# A helical minibinder against a Verrucomicrobiota M15B peptidase domain

The surface this binder covers runs from the target's N-terminal helix, across strand residues and a loop bearing a tryptophan and several aspartates, to a lysine-rich helix. The target is a peptidase M15B domain-containing protein from a Verrucomicrobiota bacterium, possibly just one domain of it, and the binder is an 82-residue miniprotein.

Target sequence: MSQAKYDERTEQHIASLQPDFADRVRQWLAECRQQGLNPYIHFGSRSIEEQRKLRQKFLAGGPKAVDPERSYHCYGRAFDWVNITDADGGDAGLAWDDDKTYAKGTHIGAQFQIVGIGSGDNDHLQDARFGTFADLPRSEFGSFPA

Starting binder sequence: SKKERLLEKLEEIFQKLIEEAGEDDEEQVELLENYYEKLKKIINKGNIEKAIQLLEKFDKKFPGYFEYFKELYKAIEDYFFQ

Predicted complex (target, then binder):
């Protein structure tokens, strides 16, 4: 996949977020690039129906997933990312297994009120302006830009 | 070899998964293909913990395909624990 295609999809996912958070994510992205990272954002907002299916999958023995009401993705307040490691011309590598790139991106996030959620899901970043799911605006639940 | 048979089995499962995902979303297909290439490299290094972590990372992002992911976990676990 080309860099231009990764950029197009990153912008699509950022555009799915609440506008104020999207602005900070764009600043995070620019700072990451200045510091030698090249993030691809492959997921932004998630529908309530999608999260409910993930929850049902967990209850049937799959990977851990919270109720939709507890997912920042369902409020347009979270995104998932991975670092692109190929700078030019070759196959663009995605650093799914590189904990150092994830740690660096999370560290950069602090200055933009963007925070990780700890071990187990290091590609997930969310809006630090809301300390827990209970602080998220209920009007934003399942209601974010298309 | 035992590893070659694992990789052949994984490819069979992934090809079916990719075919099904291609009906839904081009981005999903491209993620799956890149992801599978990375998984093969991790398996060739013999790192079961990283291989399972990578599968879980992918599995948790897609609400469907549960049976395919169960097959992938089983194939990898059988290889490392047999």
């Amino acid at each position: 996949m080309s860099q231009a295609k990764y950029d197009e999809r990153t912008e699509q996912h950022i555009a799915s977020l609440q506008p104020d958070f999207a602005d900070r994510v764009r600043q995070w992205l620019a700072e990451c690039r200045q510091q030698g990272l090249n993030p691809y954002i492959h997921f932004g907002s998630r529908s309530i129906e999608e999260q409910r299916k993930l929850r049902q999958k967990f209850l049937a023995g799959g990977p851990k997933a919270v109720d939709p009401e507890r997912s920042y993705h369902c409020y347009g307040r979270a995104f998932d990312w991975v670092n692109i490691t190929d700078a030019d011309g070759g196959d663009a590598g995605l650093a799914w297994d590189d904990d150092k790139t994830y740690a660096k991106g999370t560290h950069i996030g602090a200055q933009f009120q963007i925070v990780g959620i700890g071990s187990g899901d290091n590609d997930h970043l969310q809006d630090a302006r809301f300390g827990t799911f209970a602080d998220l605006p209920r009007s934003e639940f399942g209601s974010f830009p298309a | 070899s035992k590893k070659e048979r694992l990789l052949e089995k994984l490819e069979e499962i992934f090809q079916k998964l990719i075919e099904e995902a291609g009906e839904d979303d081009e981005e999903q297909v491209e993620l799956l293909e890149n992801y599978y290439e990375k998984l093969k490299k991790i398996i060739n290094k013999g790192n079961i913990e990283k291989a399972i972590q990578l599968l879980e990372k992918f599995d948790k992002k897609f609400p469907g395909y549960f049976e395919y992911f169960k097959e992938l976990y089983k194939a990898i676990e059988d290889y490392f624990f047999q």

Structures and outcomes alike are computed, not measured, with each edit's effect inferred from how favorable the modelled interface looks. Every variant is built on the current lead, the best design up to that point, and compared with it. Both chains have Leu54, Lys57 and Pro63, so keep an eye on which chain is meant.

## Helix 3 and the strand residues

K57F is predicted to bind far worse than the starting design. The binder's Lys57, in helix 3, lies against target Trp96, hydrogen-bonds to Asn122 and forms a salt bridge with Asp123. With phenylalanine, the binder cannot be placed reliably. A ring could replace the lysine's hydrocarbon stem but not its charged tip, which probably explains the loss.

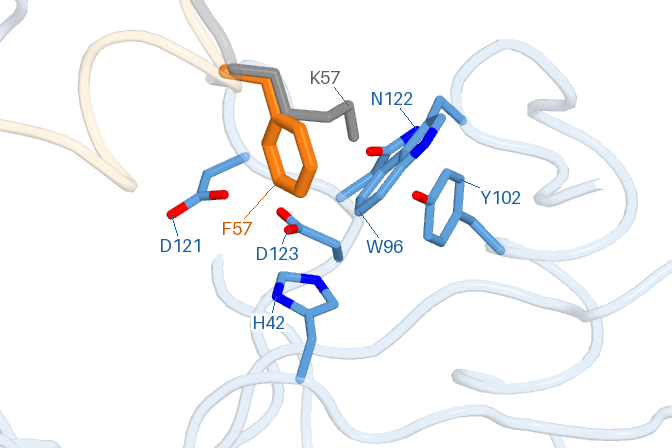
K57F laid onto the earlier pose near target Trp96, Asn122 and Asp123, with the old side chain gray, the new one orange and target residues blue. In every panel, a dashed line is a polar contact in that particular model; some don't hold up in repeat predictions, and the text doesn't count them.

D59E is a poorer predicted binder. Binder Asp59 holds the target's Lys57 through a salt bridge and a backbone hydrogen bond, and rests against target Pro63. Glutamate keeps the charge but makes no lasting contact, so one extra methylene seems to spoil the fit. Elsewhere, binder Glu26 and Lys57 lose their salt bridges, and binder Lys60 loses its hydrogen bond to the target's Gly120 backbone.

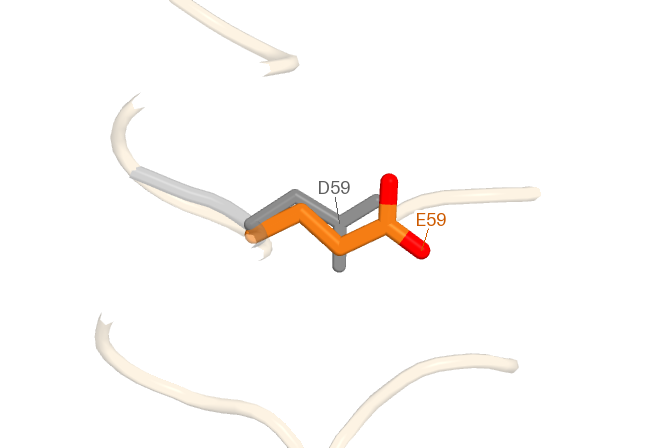
D59E, with the old binder laid onto the new pose and no target residue close enough to draw.

E30F+K57Y+K61R scores far below the current lead. Binder Glu30, in helix 2, normally touches target Met1 and pairs with Arg9, while binder Lys61 sits against target His42 and pairs with Asp80 and Asp123. No dependable pose emerges. Another ring at binder position 57 is a reasonable suspect, but the three edits cannot be separated here.

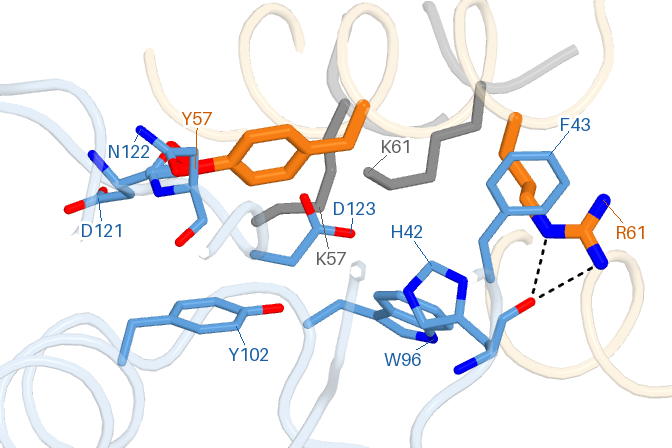
K57Y and K61R near target His42, Trp96, Asn122 and Asp123.

D59A is predicted to impair binding. Alanine gives up the hold on target Lys57 and only grazes target Pro63. The contacts around it shift: binder Pro63 and Phe66 now reach that proline, while binder Ile42, Lys60 and Lys61 each lose some packing. Together with the glutamate result, this suggests the position needs both the charge and the short reach of aspartate.

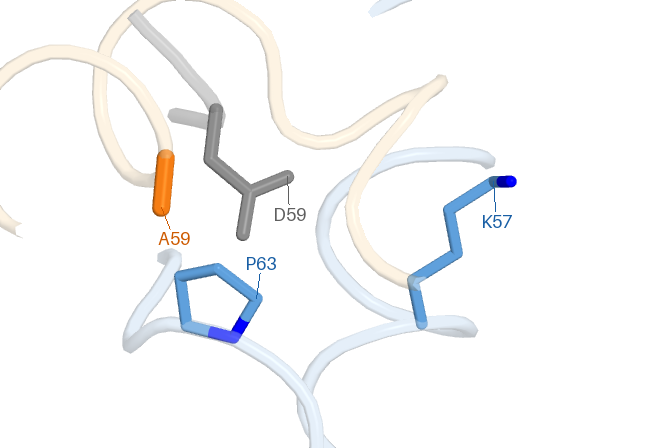
D59A beside target Lys57 and Pro63.

L31E is predicted to diminish binding sharply. Binder Leu31 projects from helix 2 into an aromatic patch made of target Tyr40, His42 and Trp96. With glutamate, the pose becomes uncertain, probably because burying a carboxylate among those rings means stripping away its water with little in return.

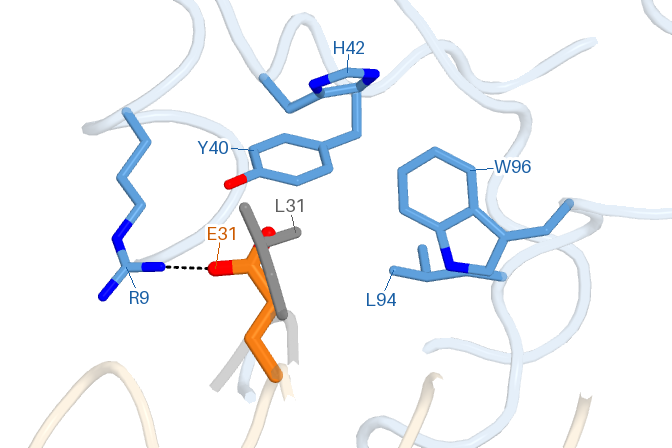
L31E among target Tyr40, His42 and Trp96.

K61R, on its own, is predicted to bind about as well as the current lead. Arginine gives up the salt bridges to target Asp80 and Asp123, but hydrogen-bonds to the side chain and backbone of His42 and leans on His42 and Phe43. A few neighboring contacts also drop away. The exchange appears even, and the lead keeps its lysine.

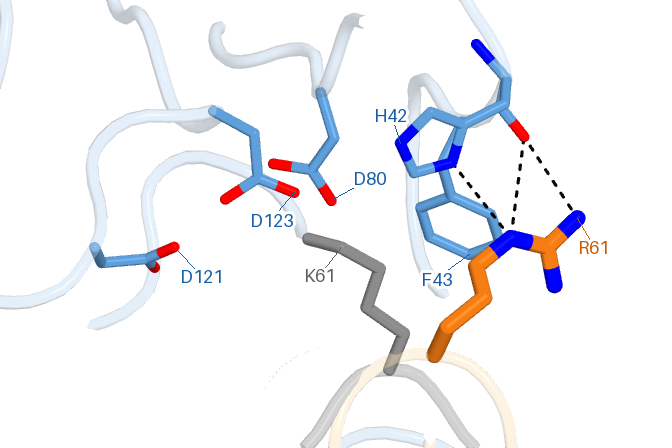
K61R near target His42, Phe43, Asp80 and Asp123.

L54R is a much poorer predicted binder. The binder's Leu54 covers target Trp96 from helix 3, and with arginine there is no convincing placement. Although target Asp97 is nearby, the site appears to prefer a compact hydrophobe to a long, charged side chain.

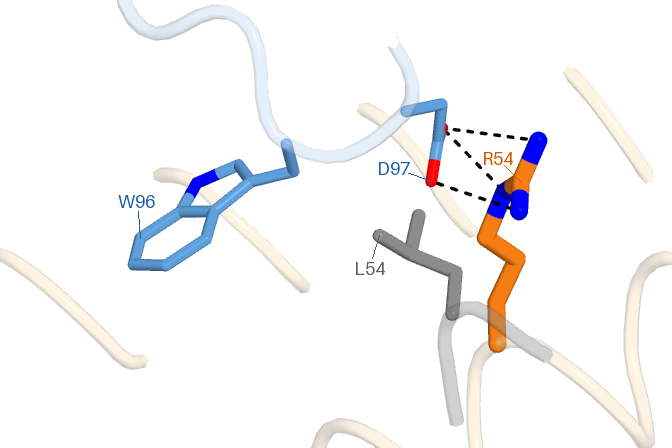
L54R next to target Trp96 and Asp97.

E30T+K61E+Y73V is predicted to bind much worse. The edits remove binder Glu30's charge pairing with target Arg9, put an acid where binder Lys61 faced target Asp80 and Asp123, and shrink binder Tyr73, a helix 4 residue with no consistent target contact. The complex has no reliable pose. Repulsion at position 61 is plausible, though none of these edits is isolated.

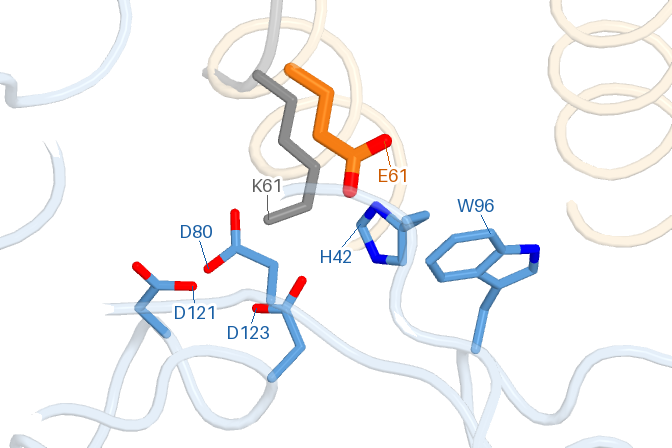
K61E laid onto the earlier pose near target His42, Asp80 and Asp123.

## Around the target's tryptophan loop

N34S is predicted to improve binding, and becomes the current lead. Binder Asn34, in helix 2, touches target Leu94 and hydrogen-bonds to Trp96 and the Ala92 backbone. Serine keeps the Leu94 and Trp96 interactions and drops the bond to Ala92. No new contact accounts for the gain; perhaps the smaller residue fits more easily against the loop.

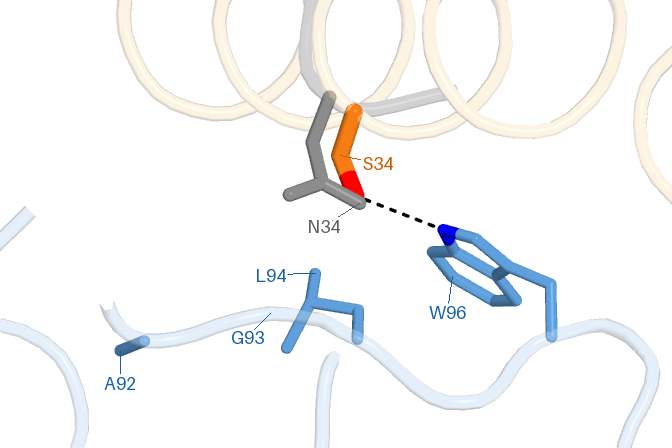
N34S beside target Ala92, Leu94 and Trp96.

Y35M+E37G+K38R scores above the serine design, and all three edits are carried forward. Binder Met35 brushes target Trp96 much as the tyrosine did, and Gly37 comes just within reach of target Asp91 and Ala92, where glutamate had no stable contact. Binder Arg38 preserves the lysine's packing and salt bridge with target Asp97 and adds hydrogen bonds to the backbone of Ala92 and Leu94. A guanidinium group suits backbone carbonyls well, but the gain belongs to the set.

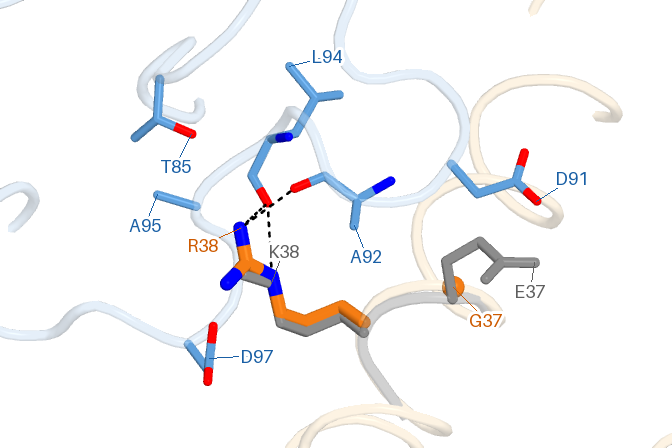
K38R and E37G near target Asp91, Ala92, Leu94 and Asp97.

S34T+F58W+K60Y is predicted to impair binding severely. In the current lead, binder Ser34 hydrogen-bonds to target Trp96 and the Asp91 backbone, and binder Phe58 lies against Trp96. Binder Lys60 touches target Pro63 and bonds to the Gly120 backbone. All three replacements are bulkier, so crowding may explain why the pose is unresolved, though no single edit can be blamed.

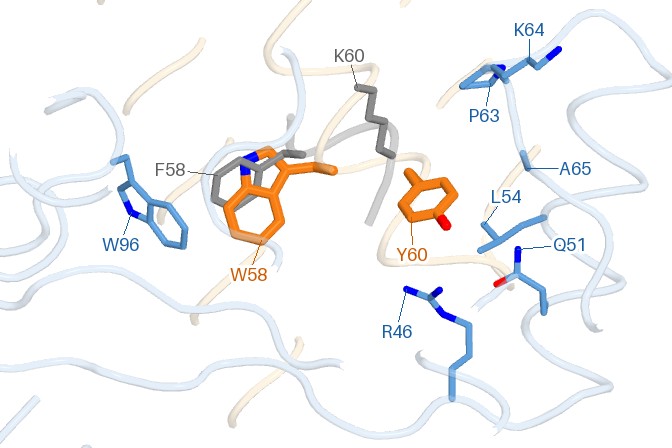
K60Y and F58W near target Leu54, Pro63 and Trp96.

K57E scores far below the current lead. Binder Lys57 now bonds to the backbone of target Trp96 as well as engaging its ring, Asn122 and Asp123. Glutamate would point a negative charge at that aspartate, and the binder finds no trustworthy position. Like the aromatic replacements, it lacks the positive, hydrogen-donating tip this site seems to need.

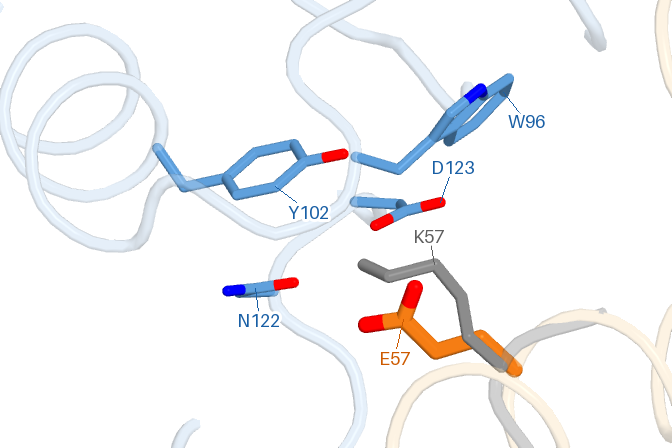
K57E laid onto the earlier pose near target Trp96, Tyr102, Asn122 and Asp123.

G37M leaves predicted binding essentially unchanged. Binder Gly37 skims target Asp91 and Ala92, and methionine merely skims Ala92. This position at the rim seems to have room for a side chain but little to offer one, and glycine stays.

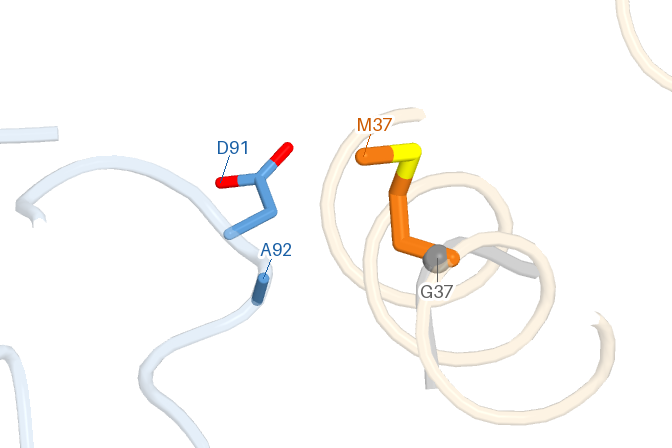
G37M beside target Asp91 and Ala92.

## The binder's loop and helix 4

F62Q scores about level with the current lead. Binder residue 62, in the loop after helix 3, hydrogen-bonds to target Lys57 through its backbone, which glutamine does equally well. Binder Lys61 gains a salt bridge to target Asp121, and binder Glu33 no longer sits close to the like-charged target Asp91, without net benefit. The edit is not kept.

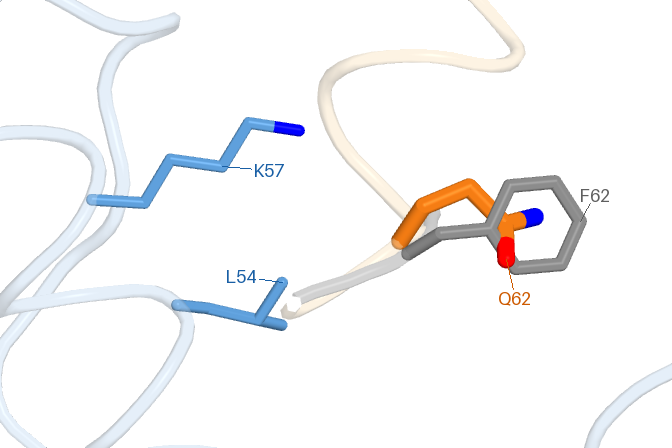
F62Q near target Leu54 and Lys57.

F66L is a better predicted binder and takes over as the current lead. Binder Phe66, in helix 4, spreads across target Lys57, Ala60, Gly61 and Gly62, whereas leucine touches only Lys57 and Ala60. The smaller side chain may sit more comfortably at the end of this target helix. Binder Glu33's close approach to target Asp91 also disappears, but F62Q achieved that without a gain, so the contacts do not fully explain the result.

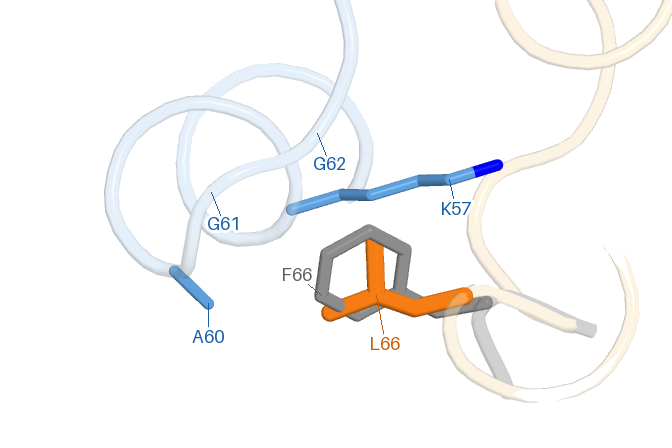
F66L against target Lys57, Ala60, Gly61 and Gly62.

G64E is predicted to bind far worse. Binder Gly64 hydrogen-bonds to target Lys57 through its backbone, while glutamate hardly reaches that lysine despite the complementary charge. Glycine can adopt backbone angles that other residues resist, and the loop probably relies on this to present its main chain to the target.

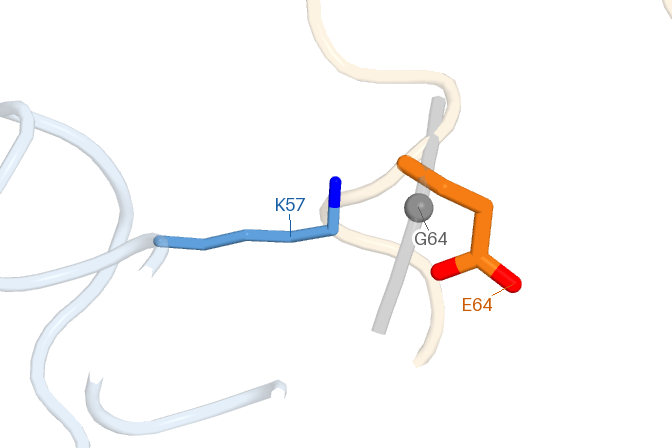
G64E beside target Lys57.

## The edges of the interface

E33K+Q53K+K70A is a far poorer predicted binder. The direct changes are small: binder Lys33 makes a glancing contact with target Asp91, binder position 53 stays clear of the target, and Ala70 loses the lysine's faint contact with target Ala60. Binder Lys50 also loses its salt bridge to target Asp99, perhaps disturbed by the new lysine one helical turn away. These contacts do not readily explain so large a drop.

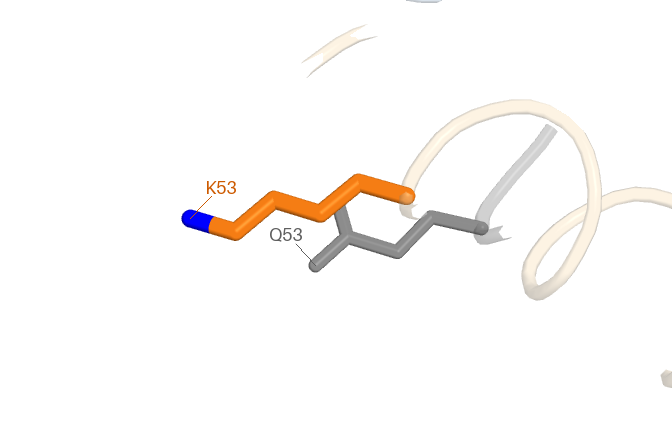
Q53K, with no target residue close enough to draw.

E33K alone is predicted to make little difference and is not retained. The binder's glutamate has no persistent partner, and lysine only brushes target Asp91. The preceding loss therefore probably comes from Q53K, K70A or the combination of edits.

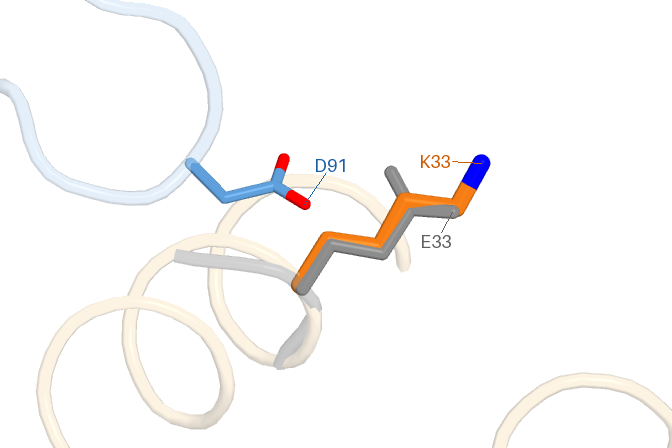
E33K near target Asp91.

E26T+E27Q+F58S is predicted to diminish binding greatly. Binder Glu26 forms a salt bridge with target Arg9, and binder Glu27 lies against that arginine while hydrogen-bonding to His13 and Tyr40. The edits neutralize both acids and also take binder Phe58's ring away from target Trp96, leaving no credible pose. Either loss could be responsible, or both.

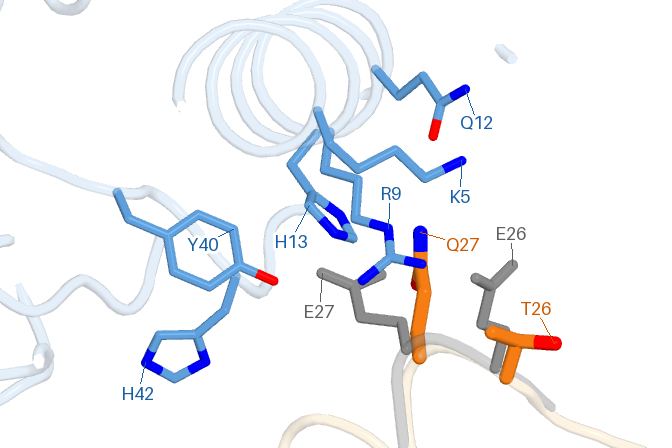
E27Q and E26T laid onto the earlier pose near target Arg9, His13 and Tyr40.

## What this target wants from a binder

The best design carries N34S+Y35M+E37G+K38R+F66L. It is predicted to bind far better than the starting design, and its interface is modelled with confidence.

Final binder sequence: SKKERLLEKLEEIFQKLIEEAGEDDEEQVELLESMYGRLKKIINKGNIEKAIQLLEKFDKKFPGYLEYFKELYKAIEDYFFQ

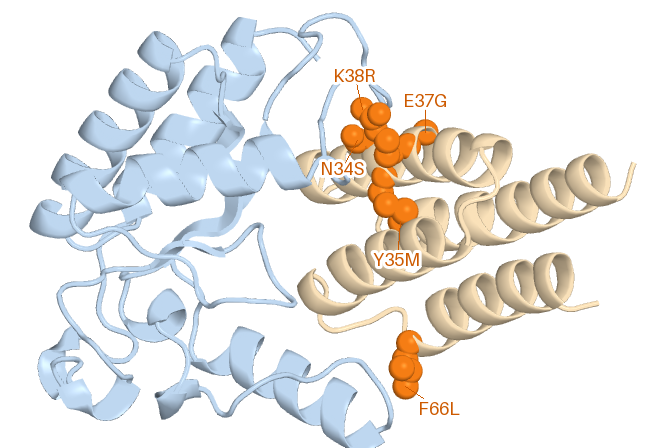
The whole final complex, with the target pale blue, the binder pale orange and side chains that differ from the start shown as orange spheres.

The predictions favor hydrophobic cover for target Trp96, supplied by binder Leu31, Leu54 and Phe58, with polar partners around it. Binder position 57 prefers lysine, whose stem lies on the tryptophan while its tip reaches target Tyr102, Asn122 and Asp123. Position 61 accepts lysine or arginine. Along the tryptophan loop, a small hydrogen-bonding serine is favored at binder position 34, and Arg38, adopted together with Met35 and Gly37, pairs with target Asp97.

At the target's Lys57, the predictions favor a short acid at binder position 59, backbone hydrogen bonds from a loop that keeps Gly64, and leucine over phenylalanine at 66. Binder Glu26, Glu27 and Glu30 complement target Arg9, and binder Lys50 complements target Asp99, although none is tested singly. Binder positions 33, 37 and 62 tolerate the individual changes tried.

The predictions argue against charges at binder positions 31 and 54, a ring or an acid at 57, lengthening or trimming Asp59, and replacing Gly64 in pursuit of a salt bridge.